# Reshaping a minibinder against a TIGR02266 family protein

Let's begin with the surface the binder came to cover: a few strands and an adjoining loop, where polar and charged side chains lay among aromatic rings, prolines and cysteines. It belonged to a TIGR02266 family protein from a Pseudomonadota bacterium, possibly just one domain of it.

The target: MSGEAFPSKREHERLPITLTVNYRTDMDFLNAAAKDISLGGMFLKALSPLPEGTELNLCFNIPEIPIEFCVKAEIIWAVSSAEADYEKDCGMGLKFINLSKERSKQLEDYINKKLEI

The starting minibinder, 93 residues long: QRRRDLFISFAPLPGGKVLASLIVFDGEEMEVIGSLKVPESSLPGYDGEYMMPLAEDLEELREILRERIEDEEALEEVIEFMEELVEEVEEEQ

Folding the sequences together gives this model.
């Protein structure tokens, strides 16, 4: 009866976490702090976010998993300093394009563990 | 011309370790080819930041790794991975 609301893990569960992410565009190599992560994507904090529709290659490491994640992603929304109320809200939401089944399972297991589901 | 960009990333791990990963960019996607855990003490001057320097060829990669990996056996293991990569991109004749 201790109501475990574990029955349905939503596809959109987001884990609050700070990760350093390296990403590459055709013009720049940059890093940024991710402020959350899910199976489908992440939010990267940036004062000058890239435009929606931009494809980029990300690499990051989750500290408790000794595995380098590299994945292609697409920016699906961005909030610039001209549009945000606060600098902390500036950034870009990414969706992962081709995260492998193996990497997806590793990430899913990690997220579930951290959310205690 | 250069066919593929090579990167080696260094990511901090718990317990004074660093994950060194070999990454290839083929112009479209980045792919991790292999990873090694090394002691942070094997990377003189490493400041604990996640970093991913570019290497243009095997000789440059070896120099980067020699500056970071003091153990010759660990260096040889990483170079073996790179030799396999070079064979895959070797289409020049």
């Amino acid at each position: 009866m201790s109501g475990e609301a574990f029955p349905s893990k939503r596809e959109h569960e987001r884990l609050p976490i700070t990760l350093t992410v390296n990403y590459r565009t055709d013009m720049d190599f940059l890093n940024a702090a991710a402020k959350d992560i899910s199976l489908g994507g992440m939010f990267l904090k940036a004062l000058s976010p890239l435009p929606e529709g931009t494809e980029l290659n990300l690499c990051f490491n989750i500290p408790e998993i000794p595995i380098e994640f590299c994945v292609k992603a697409e920016i699906i929304w961005a909030v610039s300093s001209a549009e945000a109320d606060y600098e902390k809200d500036c950034g870009m939401g990414l969706k992962f394009i081709n995260l492998s089944k193996e990497r997806s399972k590793q990430l899913e297991d990690y997220i579930n563990k951290k959310l205690e589901i | 011309q250069r066919r593929r960009d090579l990167f080696i990333s260094f990511a901090p791990l718990p317990g004074g370790k660093v994950l060194a990963s070999l990454i290839v960019f083929d112009g479209e996607e980045m792919e991790v080819i292999g990873s090694l855990k090394v002691p942070e003490s094997s990377l003189p001057g490493y400041d604990g930041e996640y970093m991913m320097p570019l290497a243009e060829d095997l000789e440059e990669l070896r120099e980067i790794l020699r500056e970071r990996i003091e153990d010759e056996e660990a260096l040889e293991e990483v170079i073996e991975f790179m030799e396999e990569l070079v064979e895959e991109v070797e289409e020049e004749q």

Every structure and binding effect here was predicted by computer, not measured. Each variant was built on the best design so far, the incumbent, and compared with it. Swaps always refer to the binder.

## 1. I23W+Y50V

We start with a larger side chain on the binder's second strand and a smaller one in a loop. Neither I23 nor Y50 had known partners, since the starting design could not be placed reliably on the target.

Predicted binding was reduced. The variant's placement was just as uncertain, leaving no contacts to explain why.

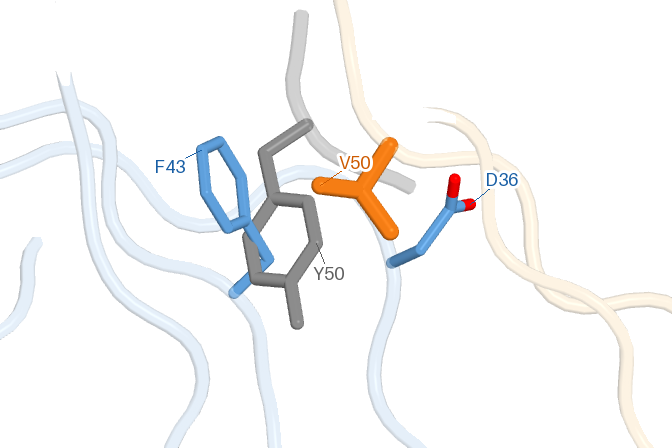
Y50V near the target's D36 and F43, with the old binder overlaid on the new pose (old side chain gray, new one orange, target residues blue). In every panel, a dashed line is a polar contact in that particular model; the text counts only contacts that most of the models share.

## 2. P14W+Y50T

Here two loop residues without established contacts changed, a proline to a bulky tryptophan and the tyrosine to a small, polar threonine.

The pair underperformed in silico. No dependable interface emerged, and neither swap could be singled out.

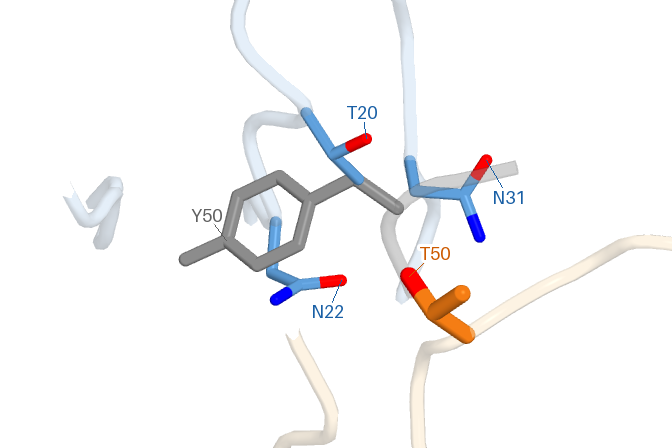
Y50T near the target's T20, N22 and N31, with the old binder overlaid on the new pose.

## 3. A11Q+M52W

Next, A11 on the first strand became glutamine and M52 in a loop became tryptophan. Their partners, too, were unknown.

Predicted affinity was lower. These larger side chains left the binding geometry unresolved.

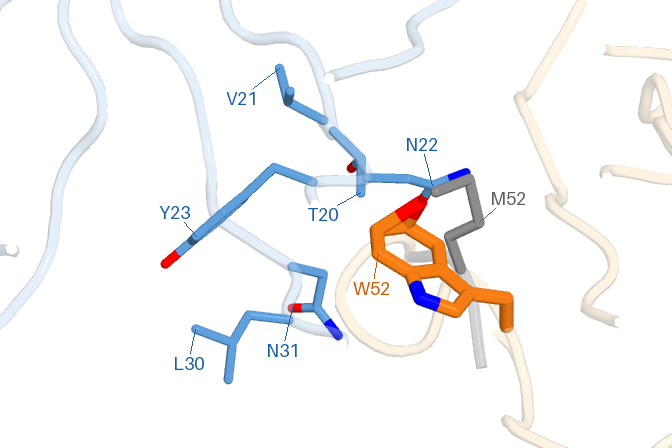
M52W near the target's T20 to Y23, L30 and N31, with the old binder overlaid on the new pose.

## 4. F25D+Y50L

This variant traded two aromatic rings of unknown role for an acid on the second strand and a leucine in the loop.

Again, predicted binding was reduced, with no trustworthy complex from which to read a cause.

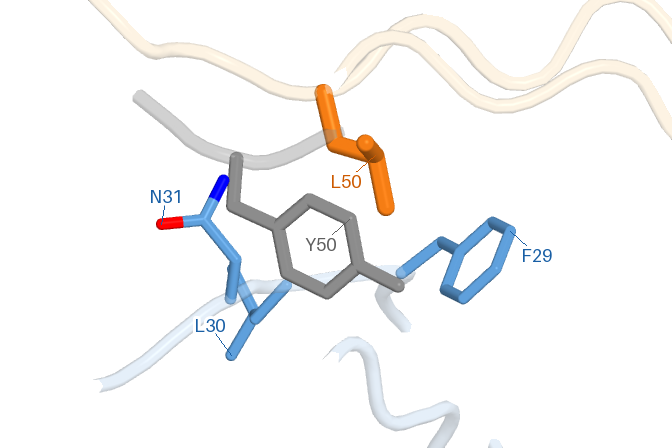
Y50L near the target's F29, L30 and N31, with the old binder overlaid on the new pose.

## 5. S9N

On the first strand, S9 had no assigned partner. Asparagine kept the position polar while adding bulk.

The variant underperformed in silico and still had no settled place on the target. The starting design remained the incumbent.

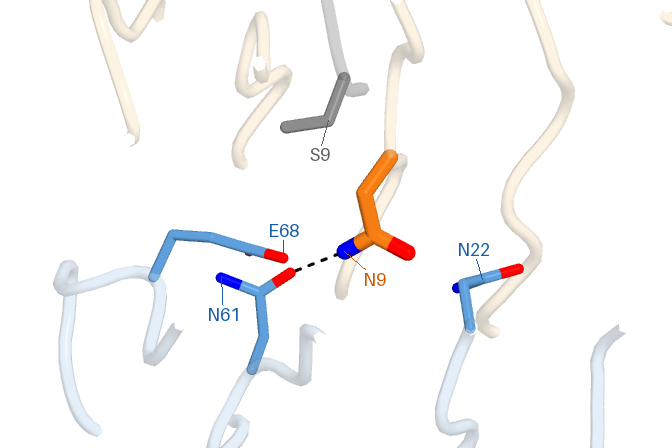
S9N near the target's N22, N61 and E68.

## 6. Y50R

Now the loop tyrosine, still without defined contacts, became a long, positively charged arginine.

Predicted binding was greatly improved, and this variant became the incumbent. For the first time there was a credible interface. R50 lay against the target's T20 and F60, hydrogen-bonded to N22 and the backbone of C59, and formed a salt bridge with E68.

Why arginine? Its flat, charged tip can donate several hydrogen bonds while its stem covers neighboring groups. Tyrosine, valine, threonine and leucine cannot offer that combination, which probably anchored the binder.

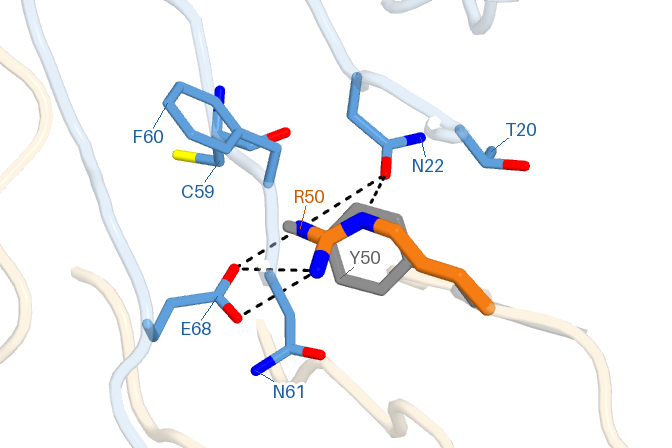
Y50R among the target's T20, N22, C59, F60, N61 and E68.

## 7. S35N

On the binder's third strand, S35 only grazed the target's E68. It was changed to asparagine.

Predicted affinity was lower. N35 made the same glancing contact, so the contacts did not account for the drop.

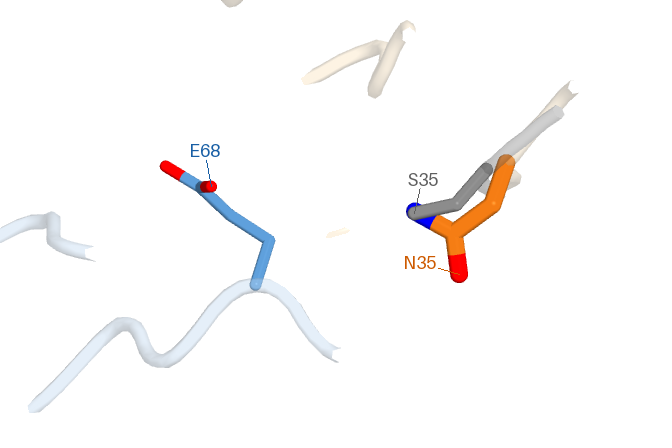
S35N beside the target's E68.

## 8. R50L

Leucine then replaced the loop arginine that linked the target's T20, N22, C59, F60 and E68.

Predicted binding was sharply reduced, and the complex lost its defined arrangement. Leucine is shorter and its side chain can form neither hydrogen bonds nor salt bridges. As a lone swap, it supported the idea that this site needed reach and polar chemistry.

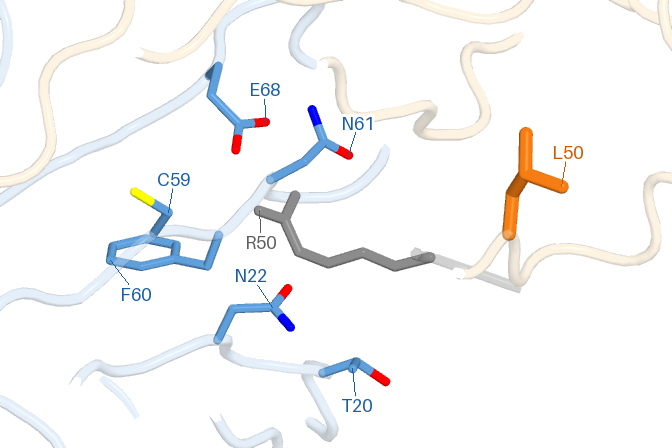
R50L overlaid on the incumbent's pose, with the target's T20, N22, C59, F60, N61 and E68.

## 9. A11M+I23F

Two strand residues grew together. A11 had rested against the target's N61, and I23 against C59, E68 and C70.

This variant underperformed by a wide margin in silico and could no longer be placed with confidence. Crowding was a plausible cause, though either swap, or both, could have been responsible.

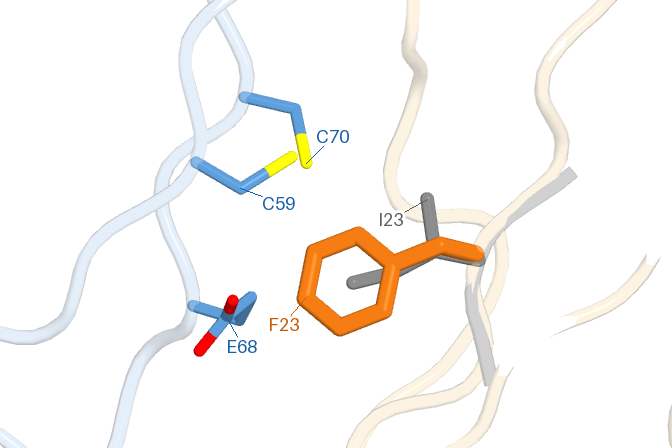
I23F overlaid on the incumbent's pose, with the target's C59, E68 and C70.

## 10. L19P

Consider L19 on the second strand, which covered the target's P66, I67 and E68. It became proline.

Predicted affinity was far lower, with no reliable docking left. Proline has a short reach and lacks the backbone NH that strands use for pairing, so it may have both removed a hydrophobic contact and distorted the binder's sheet.

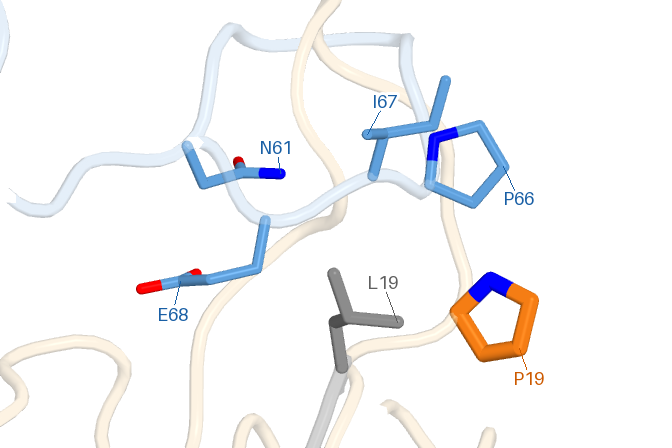
L19P overlaid on the incumbent's pose, with the target's N61, P66, I67 and E68.

## 11. M52L

Two places along the loop from the arginine, M52 nestled against the target's N22, F29 and C59. Leucine offered similar size and hydrophobicity.

Predicted binding was greatly reduced, and the binder's position became uncertain. Methionine's flexible, unbranched chain probably fitted where a forked one could not. A conservative swap on paper need not be conservative at an interface.

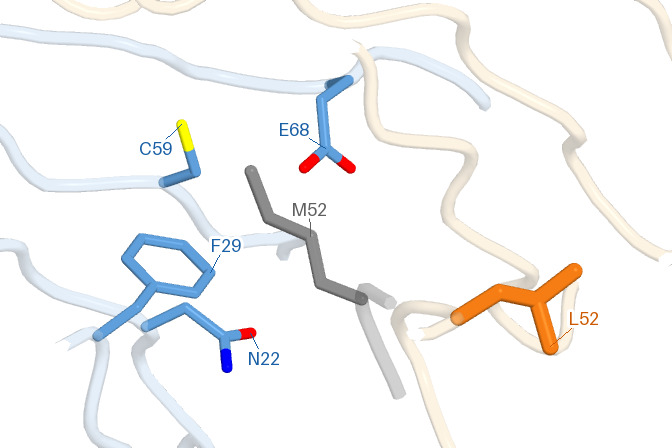
M52L overlaid on the incumbent's pose, with the target's N22, F29, C59 and E68.

## 12. I23E+S35E

Glutamates went into neighboring strands. I23 had sat against the target's C59, E68 and C70, while S35 had skimmed E68.

Predicted affinity fell steeply, and no convincing complex remained. Two added negative charges near the target's E68 could have repelled it, and the isoleucine's hydrophobic cover was gone as well. Their separate contributions were unknown.

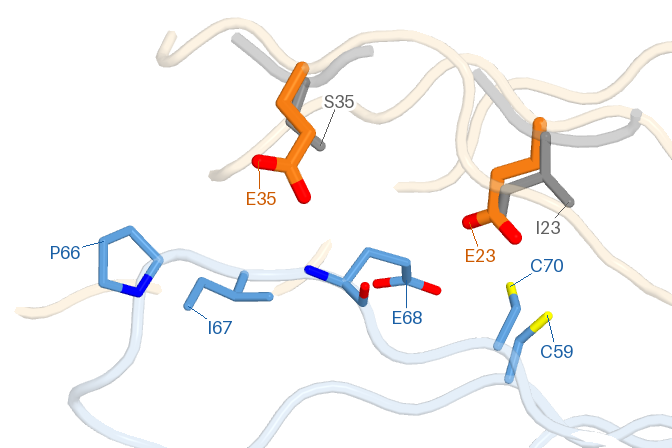
I23E+S35E overlaid on the incumbent's pose, with the target's C59, P66, I67, E68 and C70.

## 13. P14T

Just beyond the binder's first strand, the loop residue P14 leaned on the target's E64. Threonine took its place.

The variant outperformed the incumbent in silico and succeeded it, carrying Y50R along. T14 contacted the target's P63 and E64, and its backbone hydrogen-bonded to that of P63. Nearby, the binder's P12 gained a backbone hydrogen bond to the target's N61.

Removing the proline ring freed a backbone NH and loosened the chain, probably letting it align with the target's loop. Tryptophan had shown no such benefit, but it came with a second swap and without R50.

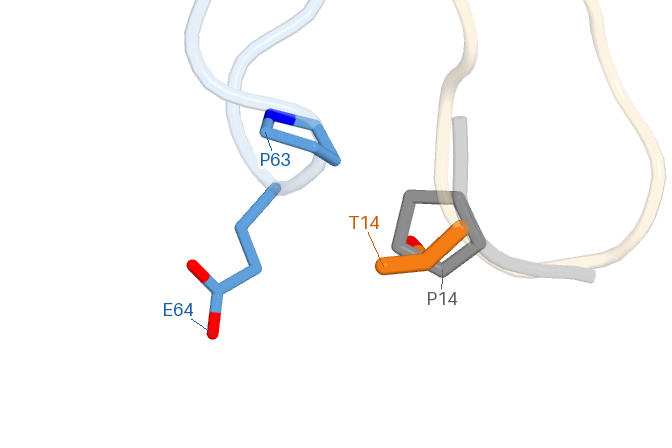
P14T beside the target's P63 and E64.

## 14. F7H+E28P

On the first strand, F7 lay against the target's F29. In a loop, E28 made a backbone hydrogen bond to the target's N57 and a salt bridge with K72. They became histidine and proline, respectively.

Predicted binding was reduced. H7 kept the F29 contact and added a hydrogen bond to the target's R24, but P28 merely brushed N57 and lost both polar links. Those losses may have outweighed the gain, although the swaps were never separated.

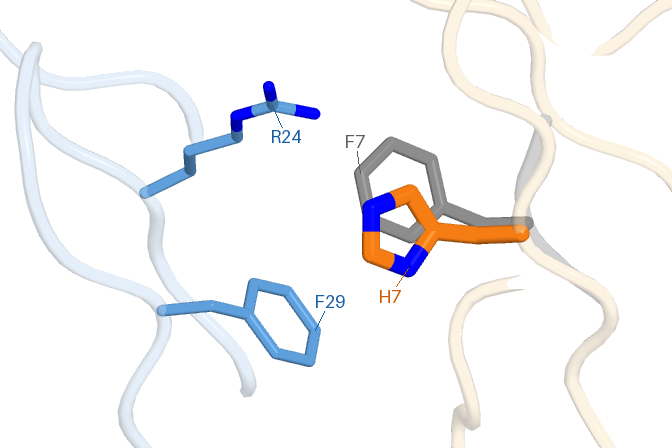
F7H beside the target's R24 and F29.

## 15. D5E

D5, on the first strand, formed a salt bridge with the target's R24. Glutamate preserved the charge and added one carbon.

Predicted affinity was lower. The salt bridge survived, so the contacts offered no explanation. Perhaps the longer side chain cost more to hold in place.

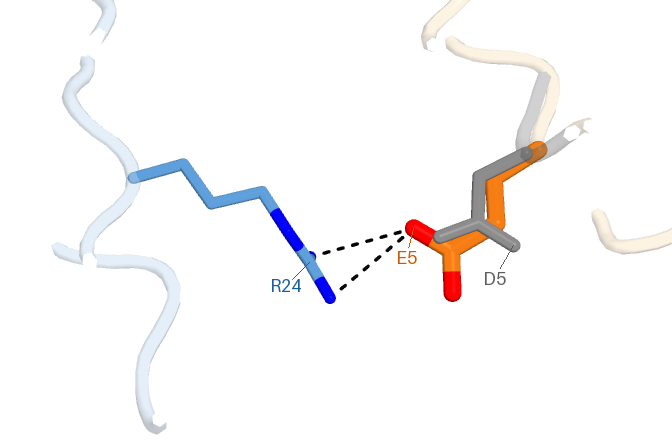
D5E beside the target's R24.

## 16. I33R+S35I

Both swaps lay on the third strand. I33 had no lasting contact with the target, and S35 only just reached its E68.

Predicted binding was improved, and both swaps were kept. R33 found no regular partner, I35 lightly touched the target's P66 and E68, and the binder's S9 lost a hydrogen bond to E68.

Those contacts hardly explained the gain. Isoleucine favors strands and arginine added positive charge against an acidic site, but neither could be credited alone.

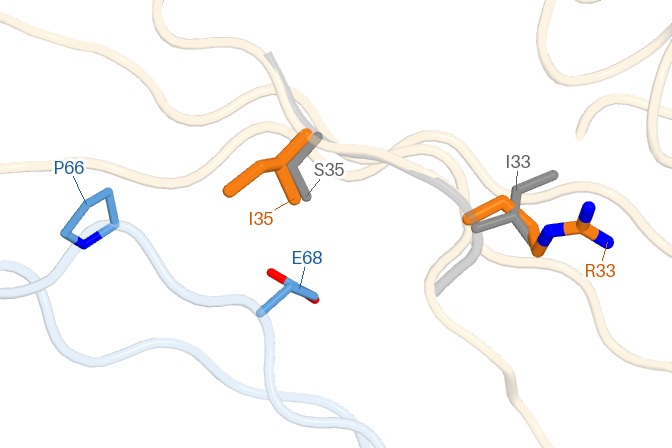
I33R+S35I with the target's P66 and E68.

## What this target wanted

The best design combined P14T, I33R, S35I and Y50R. It far outperformed the start in silico, with a confidently modelled interface.

Its sequence: QRRRDLFISFAPLTGGKVLASLIVFDGEEMEVRGILKVPESSLPGYDGERMMPLAEDLEELREILRERIEDEEALEEVIEFMEELVEEVEEEQ

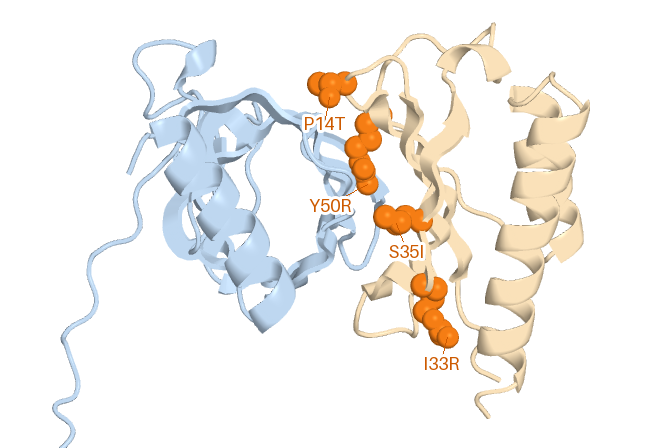
The final complex, with the target pale blue, the binder pale orange and side chains differing from the start as orange spheres.

So what should you take away? Above all, the predictions favored arginine at binder position 50. In the final model it paired with the target's E68, hydrogen-bonded to N22 and N61, and lay against T20, C59 and F60. Beside it, they favored flexible methionine at 52, against the target's N22, F29 and C59.

Hydrophobic side chains on the binder's strands covered much of the rest: F7 on the target's F29, L13 and L19 around P66, and I23, M30 and V32 around C70. The binder's backbone at P12 and T14 bonded to the target's loop, with threonine preferred over proline at 14. The acids D5 and E28 met the target's R24 and K72.

The predictions disfavored leucine at 50 or 52, proline at 19, asparagine at 35 and glutamate at 5. On the weaker evidence of paired swaps, they also argued against extra bulk at 11 and 23, proline at 28, and new acids facing the target's E68.